Changing a minibinder against an HTH hxlR-type protein

Our target is an HTH hxlR-type domain-containing protein.

Target sequence: MYNMDNIIYDCPVEALSSLLGKKWVGVILWELQDKKMRFGELQRAVKGCSKKMLSQQLDLLIENNIITNDKKTINNSVESTYYLTESGLSLLEVMEKMICWSNSNISCDK

Starting binder sequence: SPHMSEGEIMMSFFRIAAFANQNGKPMMRKVMKALFELLKKYDDEELSKIFNKLLEAVKNGDMERVLEILKEALQ

A model of the two together, with the target as the first chain:
Amino acid sequence: MYNMDNIIYDCPVEALSSLLGKKWVGVILWELQDKKMRFGELQRAVKGCSKKMLSQQLDLLIENNIITNDKKTINNSVESTYYLTESGLSLLEVMEKMICWSNSNISCDK
Amino acid sequence: SPHMSEGEIMMSFFRIAAFANQNGKPMMRKVMKALFELLKKYDDEELSKIFNKLLEAVKNGDMERVLEILKEALQ
């Protein structure tokens, strides 16, 4: 069983397809491809997403091993930084391959 | 007329990126970067308008027009 956005899927490909249809997931993957980011940096990058919603989205991505959260105590505060796992990086490659494949194999005539 | 769901916006994203890929992976990535900047800058109503213009250019095979629309929307 695969939990995506509080929806349970029997098929992991179906869960993946649902994930790729969400613009905030795409933006998060893109922002993290080359760097680690703190929560506040991500929040500024994800326009219109509440702090609570962003936290829930990040928790879902962590649960699915797409991103990792590194927590440190600095100056009596907890700082959370996020970065892509190897699975998260490979998902960007899947997105690129989907793009290439669809262009080469699917005709969108009107 | 231009009201796309989030899913339709992302489908359009992939179609536009696929068109750019016909000019090679560097062009695809350049266009993808611009498209992600649009997703960050605009709400879904504005995104729908911009993406409909981009899709028209893609239908016409007009890469110069795609780049022009992206440049205008991101200035």

The structures and effects on binding you will see are a prediction model's presumably reasonable guesses, and none has been measured.

1. We begin with the starting binder as the reference and make the change N21A, in helix 1, where the asparagine only grazes the target's C100. Per the model, N21A probably leaves recognition of the target intact, and the reference stays as it is. The alanine just brushes target I99 and N103. One marginal contact gives way to others, which may be why so little happens.

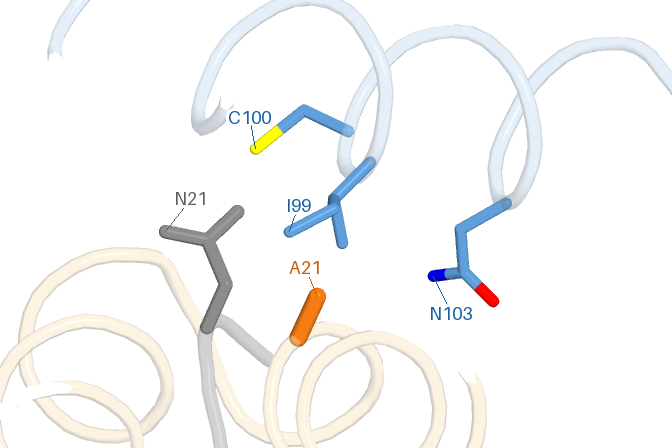
N21A beside target I99, C100 and N103, with the old side chain gray, the new one orange and the target's residues blue. Dashes in these pictures mark polar contacts in a single prediction; a bond that most other predictions lack is treated as absent in the text.

2. This round pairs E6Y with R29V. In helix 1, E6 rests against target K22 and K23 and hydrogen-bonds to the K23 backbone, while R29, in helix 2, forms a salt bridge with target E96. In simulations of the complex, the variant binds far less favorably than the reference. The model cannot place it reliably, so we have no new contacts to read. Losing charged partners for two separate patches of the target is a plausible cause, though either change could dominate.

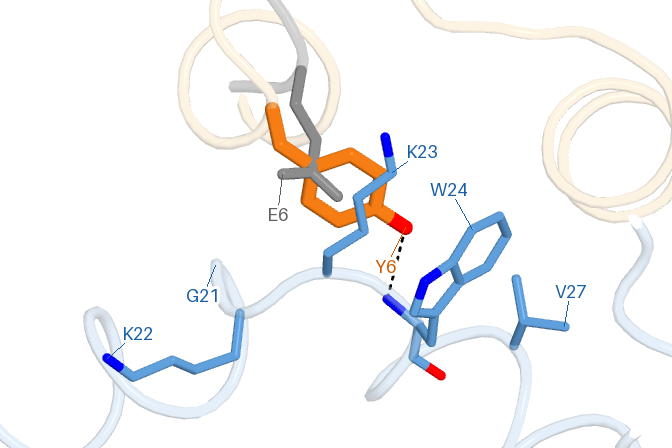
E6Y with target G21, K22, K23, W24 and V27.

3. Next come A18Q and K40W. A18, in helix 1, makes a backbone hydrogen bond to target N103, and K40, in helix 2, lies against target V27 and forms a salt bridge with E31. I'd call this pair a heavy loser for predicted binding. No dependable arrangement of the complex emerges. Tryptophan cannot keep the salt bridge, and either larger side chain might crowd its surroundings, but we cannot separate these possibilities.

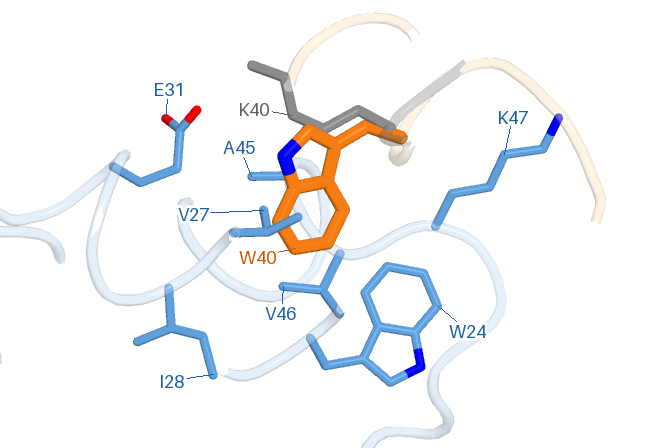
K40W, laid onto the earlier design's pose, among target residues including W24, V27, E31 and V46.

4. Now we try K33R and L39I, both in helix 2. K33 leans on the target's W30, and L39 on its K23 and V27. Following these changes, the complex is predicted to be more stable, and this becomes the reference. R33 keeps the W30 contact, while I39 holds on to K23 and V27 and also reaches target W24. Elsewhere, binder K25 gains a salt bridge with target E96, and binder R29 a hydrogen bond to target Q33. Both changes alter shape while preserving chemical character, so together they may let the helix settle more snugly.

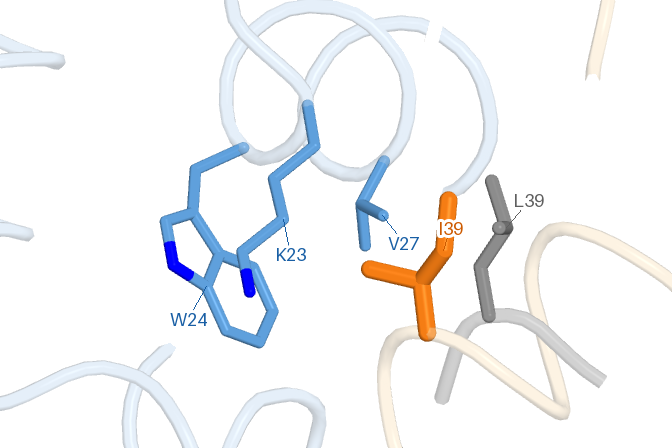
L39I beside target K23, W24 and V27.

5. F14Y adds a hydroxyl to a helix 1 ring that sits against target M95, M98 and I99. The prediction marks this change as affinity-enhancing, and we carry it into the reference. Y14 keeps those hydrophobic contacts and adds a hydrogen bond to the backbone of target L20, although binder R29 loses some packing against target E96. The likely gain is that the ring still covers the greasy patch while its hydroxyl finds a polar partner.

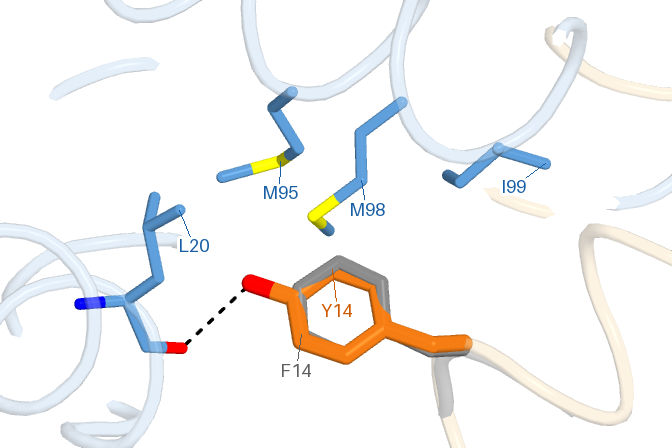
F14Y with target L20, M95, M98 and I99.

6. Here E6Y is paired with Q22N, both in helix 1. E6 has its packing against target K22 and K23 and its bond to the K23 backbone, whereas Q22 hardly reaches target N103. The simulated variant binds much less favorably than the reference. Y6 lies against target K23 and W24 and hydrogen-bonds to W24, N22 hydrogen-bonds to N103, and binder I9 picks up K23. So new contacts need not mean a better design. They may fail to repay the loss of the backbone bond and of a negative charge beside two lysines, though Q22N could share the blame.

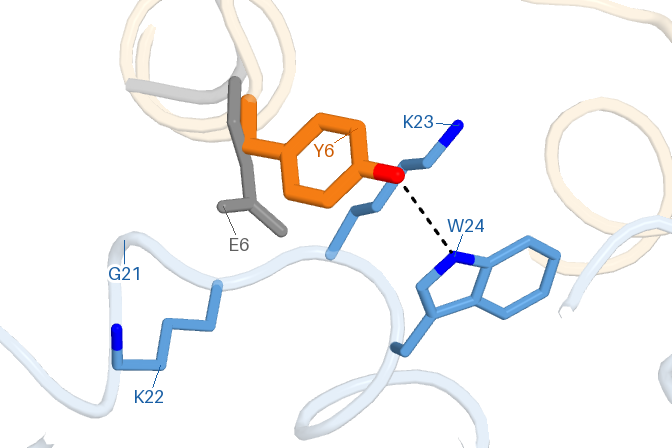
E6Y beside target G21, K22, K23 and W24.

7. M28L changes a helix 2 methionine that touches target E96, I99 and C100. I'd call it neutral for predicted binding, so the reference keeps M28. Leucine retains only the contact with I99. Perhaps covering that hydrophobic residue is the main job here, and a shorter, branched side chain can still do it.

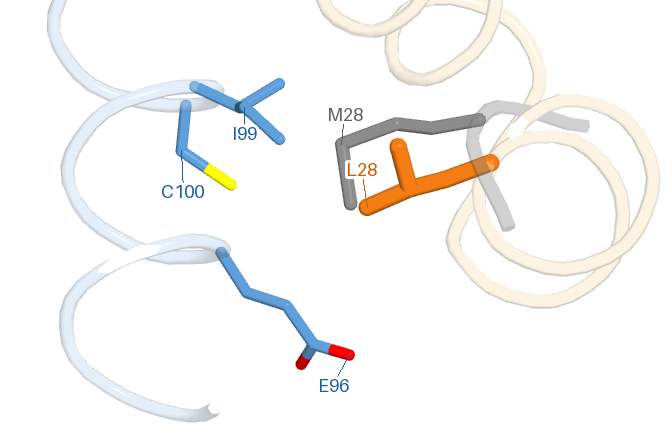
M28L with target E96, I99 and C100.

8. This round combines R29Q and D44S. R29 rests on target W30, hydrogen-bonds to Q33 and forms a salt bridge with E96, while D44, in helix 3, pairs with the charge of target K23. Following the two changes, the modelled complex is less stable, and we keep neither. Q29 manages only a hydrogen bond to E96, and S44 has no lasting contact with the target. The neutral replacements give up both salt bridges, which probably accounts for the decline, in unknown shares.

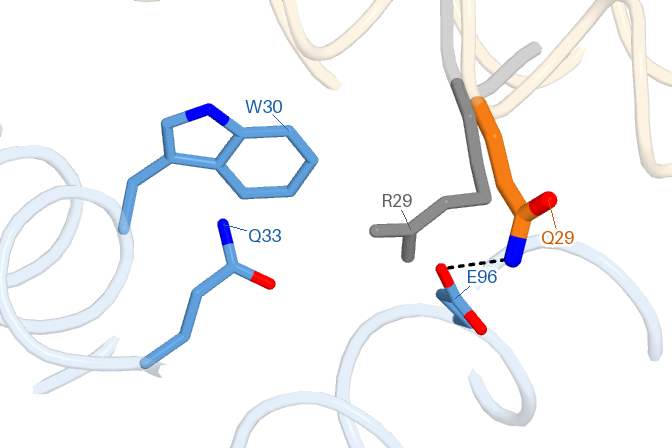
R29Q with target W30, Q33 and E96.

9. Now we take R15Q together with N21A, both in helix 1. R15 makes no consistent contact with the target, and in the present reference N21 hydrogen-bonds to target N103. The computed verdict on the pair is affinity-enhancing, and it becomes the reference. Q15 also stays clear of the target, A21 only skims target I99 and N103, and binder M10 loses its contact with target K22. These contacts don't explain the gain. N21A alone is neutral in round 1, but on a different background, so we cannot simply credit R15Q.

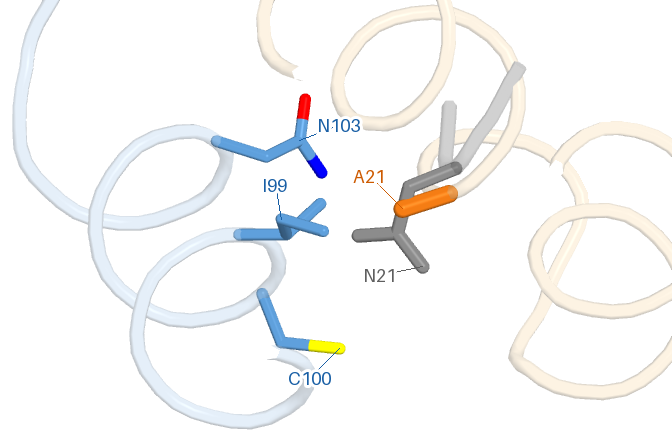
N21A beside target I99, C100 and N103.

10. Next are E6R and R33N. E6 still holds target K22 and K23, including the backbone hydrogen bond, and R33 lies on target W30. Per the model, the pair probably impairs recognition of the target, so the reference stands. N33 keeps the W30 contact and adds a hydrogen bond to it. R6 touches K23 but loses the backbone bond and brings a positive charge close to that lysine. Repulsion is a natural suspect, although R33N is not tested alone.

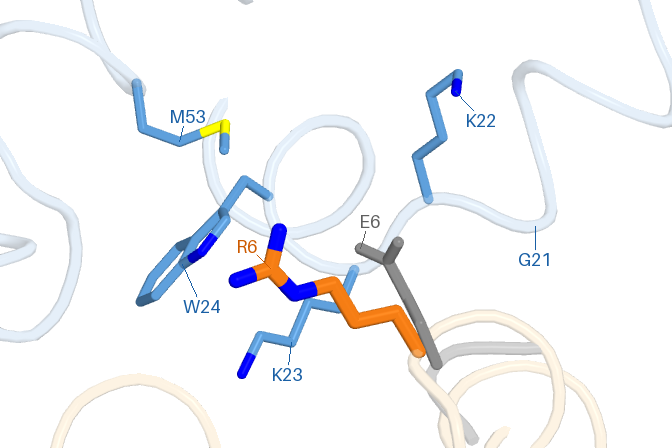
E6R with target G21, K22, K23, W24 and M53.

11. G7E puts a side chain on a helix 1 glycine that scarcely meets target G21. In simulations, the variant binds about as favorably as the reference, which keeps its glycine. E7 makes the same faint contact. Although it is next door to E6, this glutamate apparently finds no partner among the target's lysines.

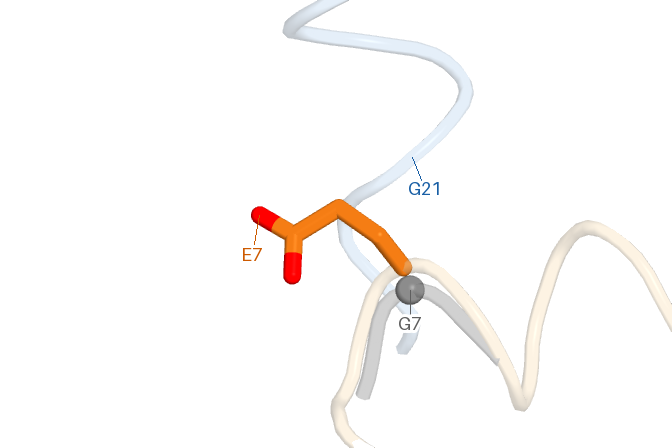
G7E beside target G21.

12. We turn to M10V and F36A. M10, in helix 1, lies against target G21 and K23, and F36, in helix 2, covers target G26, V27 and W30. I'd call this pair a loser for expected binding, by a wide margin. The model settles on no trustworthy placement of the binder. Both replacements are smaller, and since a target glycine has no side chain to offer, the binder probably has to supply the reach and bulk at each spot.

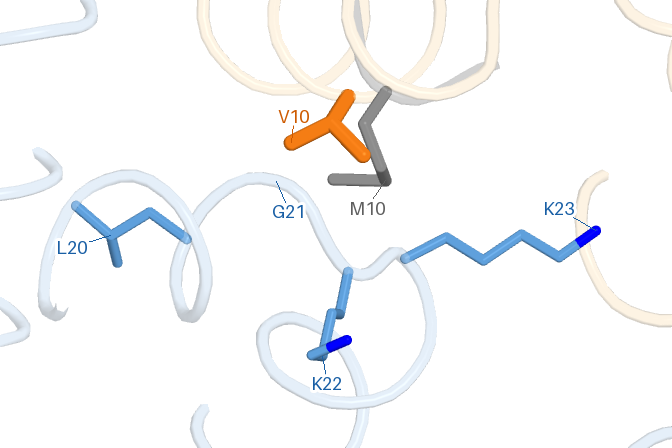
M10V with target L20, G21, K22 and K23.

13. F36P changes only the ring that covers target G26, V27 and W30. Following this change, the complex is predicted to be far less stable, and its geometry is too uncertain to read. Proline removes the aromatic surface and also lacks the backbone NH that a helix uses for hydrogen bonding. Lost packing, a distorted helix 2, or both could be responsible.

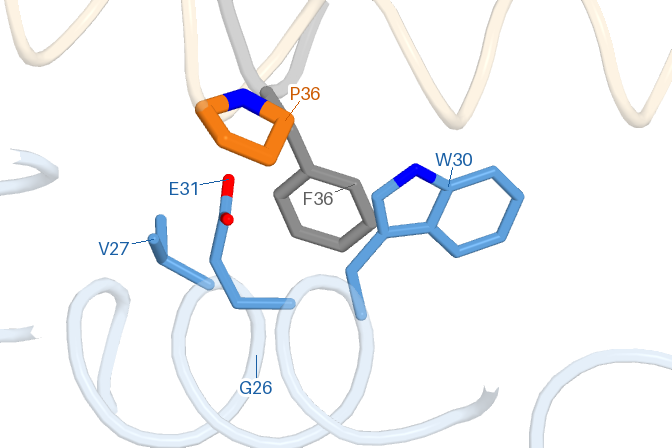
F36P, laid onto the earlier design's pose, with target G26, V27, W30 and E31.

14. M10I swaps the methionine lying against target G21 and K23 for a hydrophobic residue of similar size. The prediction labels it strongly affinity-reducing. I10 keeps G21 but loses K23, and binder E6 loses its packing against target K22, though binder R29 regains some against target E96. Isoleucine, like the valine in round 12, branches close to the backbone, which suggests that this site needs a long, flexible chain.

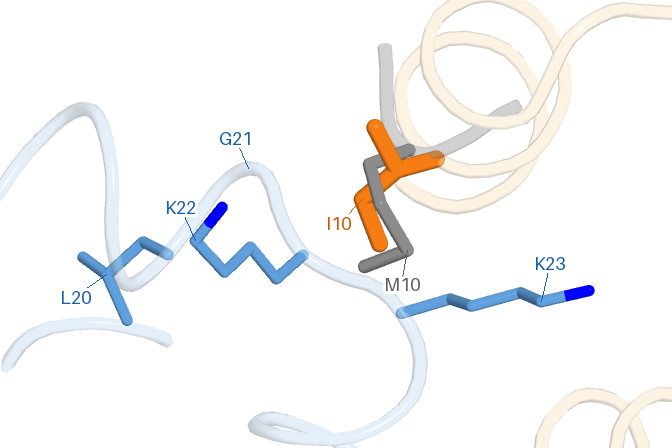
M10I with target L20, G21, K22 and K23.

15. This round makes M28A and I39L, the latter restoring the starting leucine. M28 contacts target E96, I99 and C100, and I39 now contacts target K23 and V27. Per the model, the pair probably impairs recognition severely. L39 touches the same residues as I39, but A28 loses steady contact with the target, while binder A21 gains a contact with C100. Unlike the leucine in round 7, alanine at 28 no longer covers I99, which is a likely cost. Undoing part of round 4 may contribute too.

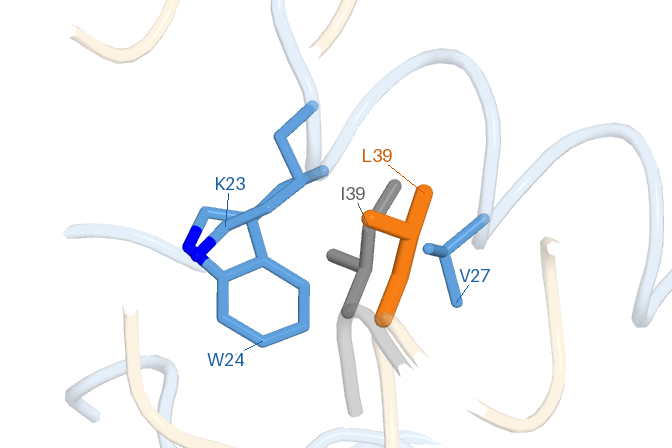
I39L beside target K23, W24 and V27.

16. I39E places a negative charge where isoleucine rests against target K23 and V27. In simulations, this variant binds far less favorably than the reference. E39 only grazes target K23, W24 and V27, and forms no salt bridge with the lysine. Binder K25 also loses its salt bridge with target E96, and binder R29 its packing against target W30. Position 39 seems to need hydrophobic contact with the valine and the lysine's carbon chain, which a carboxylate supplies poorly.

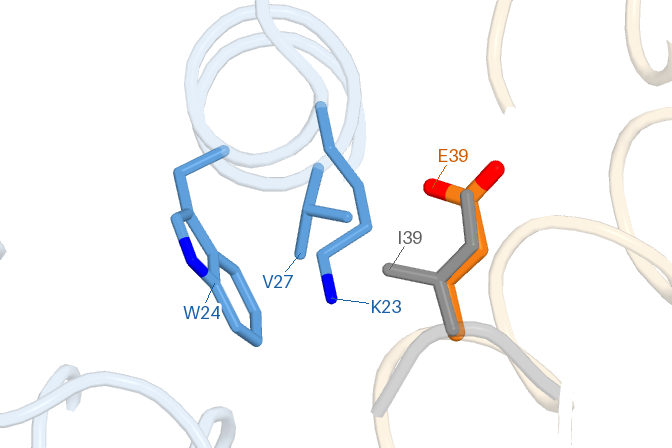
I39E beside target K23, W24 and V27.

The best design overall is the reference from round 9. It carries F14Y, R15Q, N21A, K33R and L39I, and is predicted to bind far better than the start, with a confidently modelled interface.

Final binder sequence: SPHMSEGEIMMSFYQIAAFAAQNGKPMMRKVMRALFELIKKYDDEELSKIFNKLLEAVKNGDMERVLEILKEALQ

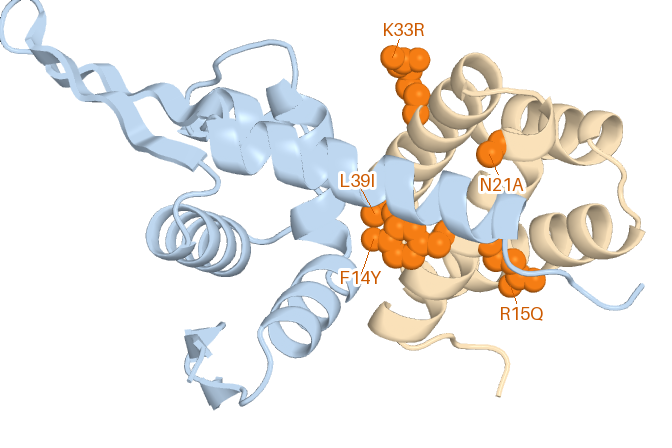
The whole final complex, with the target pale blue, the binder pale orange and the side chains that differ from the start as orange spheres.

So what does this target want from a binder? The predictions favor hydrophobic cover for two of its helical patches. Around target M95, M98 and I99, they favor tyrosine at binder position 14, which also bonds to the target's L20 backbone, and methionine or leucine at 28, with binder A17 and M32 also touching I99. Along target G21 to W30, they favor a flexible methionine at 10, an aromatic ring at 36 and a hydrophobic residue at 39, where isoleucine does well in company with arginine at 33.

Around that packing, the predictions favor complementary charges: binder E6 and D44 near target K23, binder K25 and R29 facing target E96, and binder K40 facing target E31. The evidence for these comes from modelled contacts and paired changes, so their individual worth is uncertain. The predictions argue against isoleucine at 10, proline at 36 and glutamate at 39 and, more tentatively, against shrinking 28 or 36 to alanine, replacing E6, or giving up salt bridges.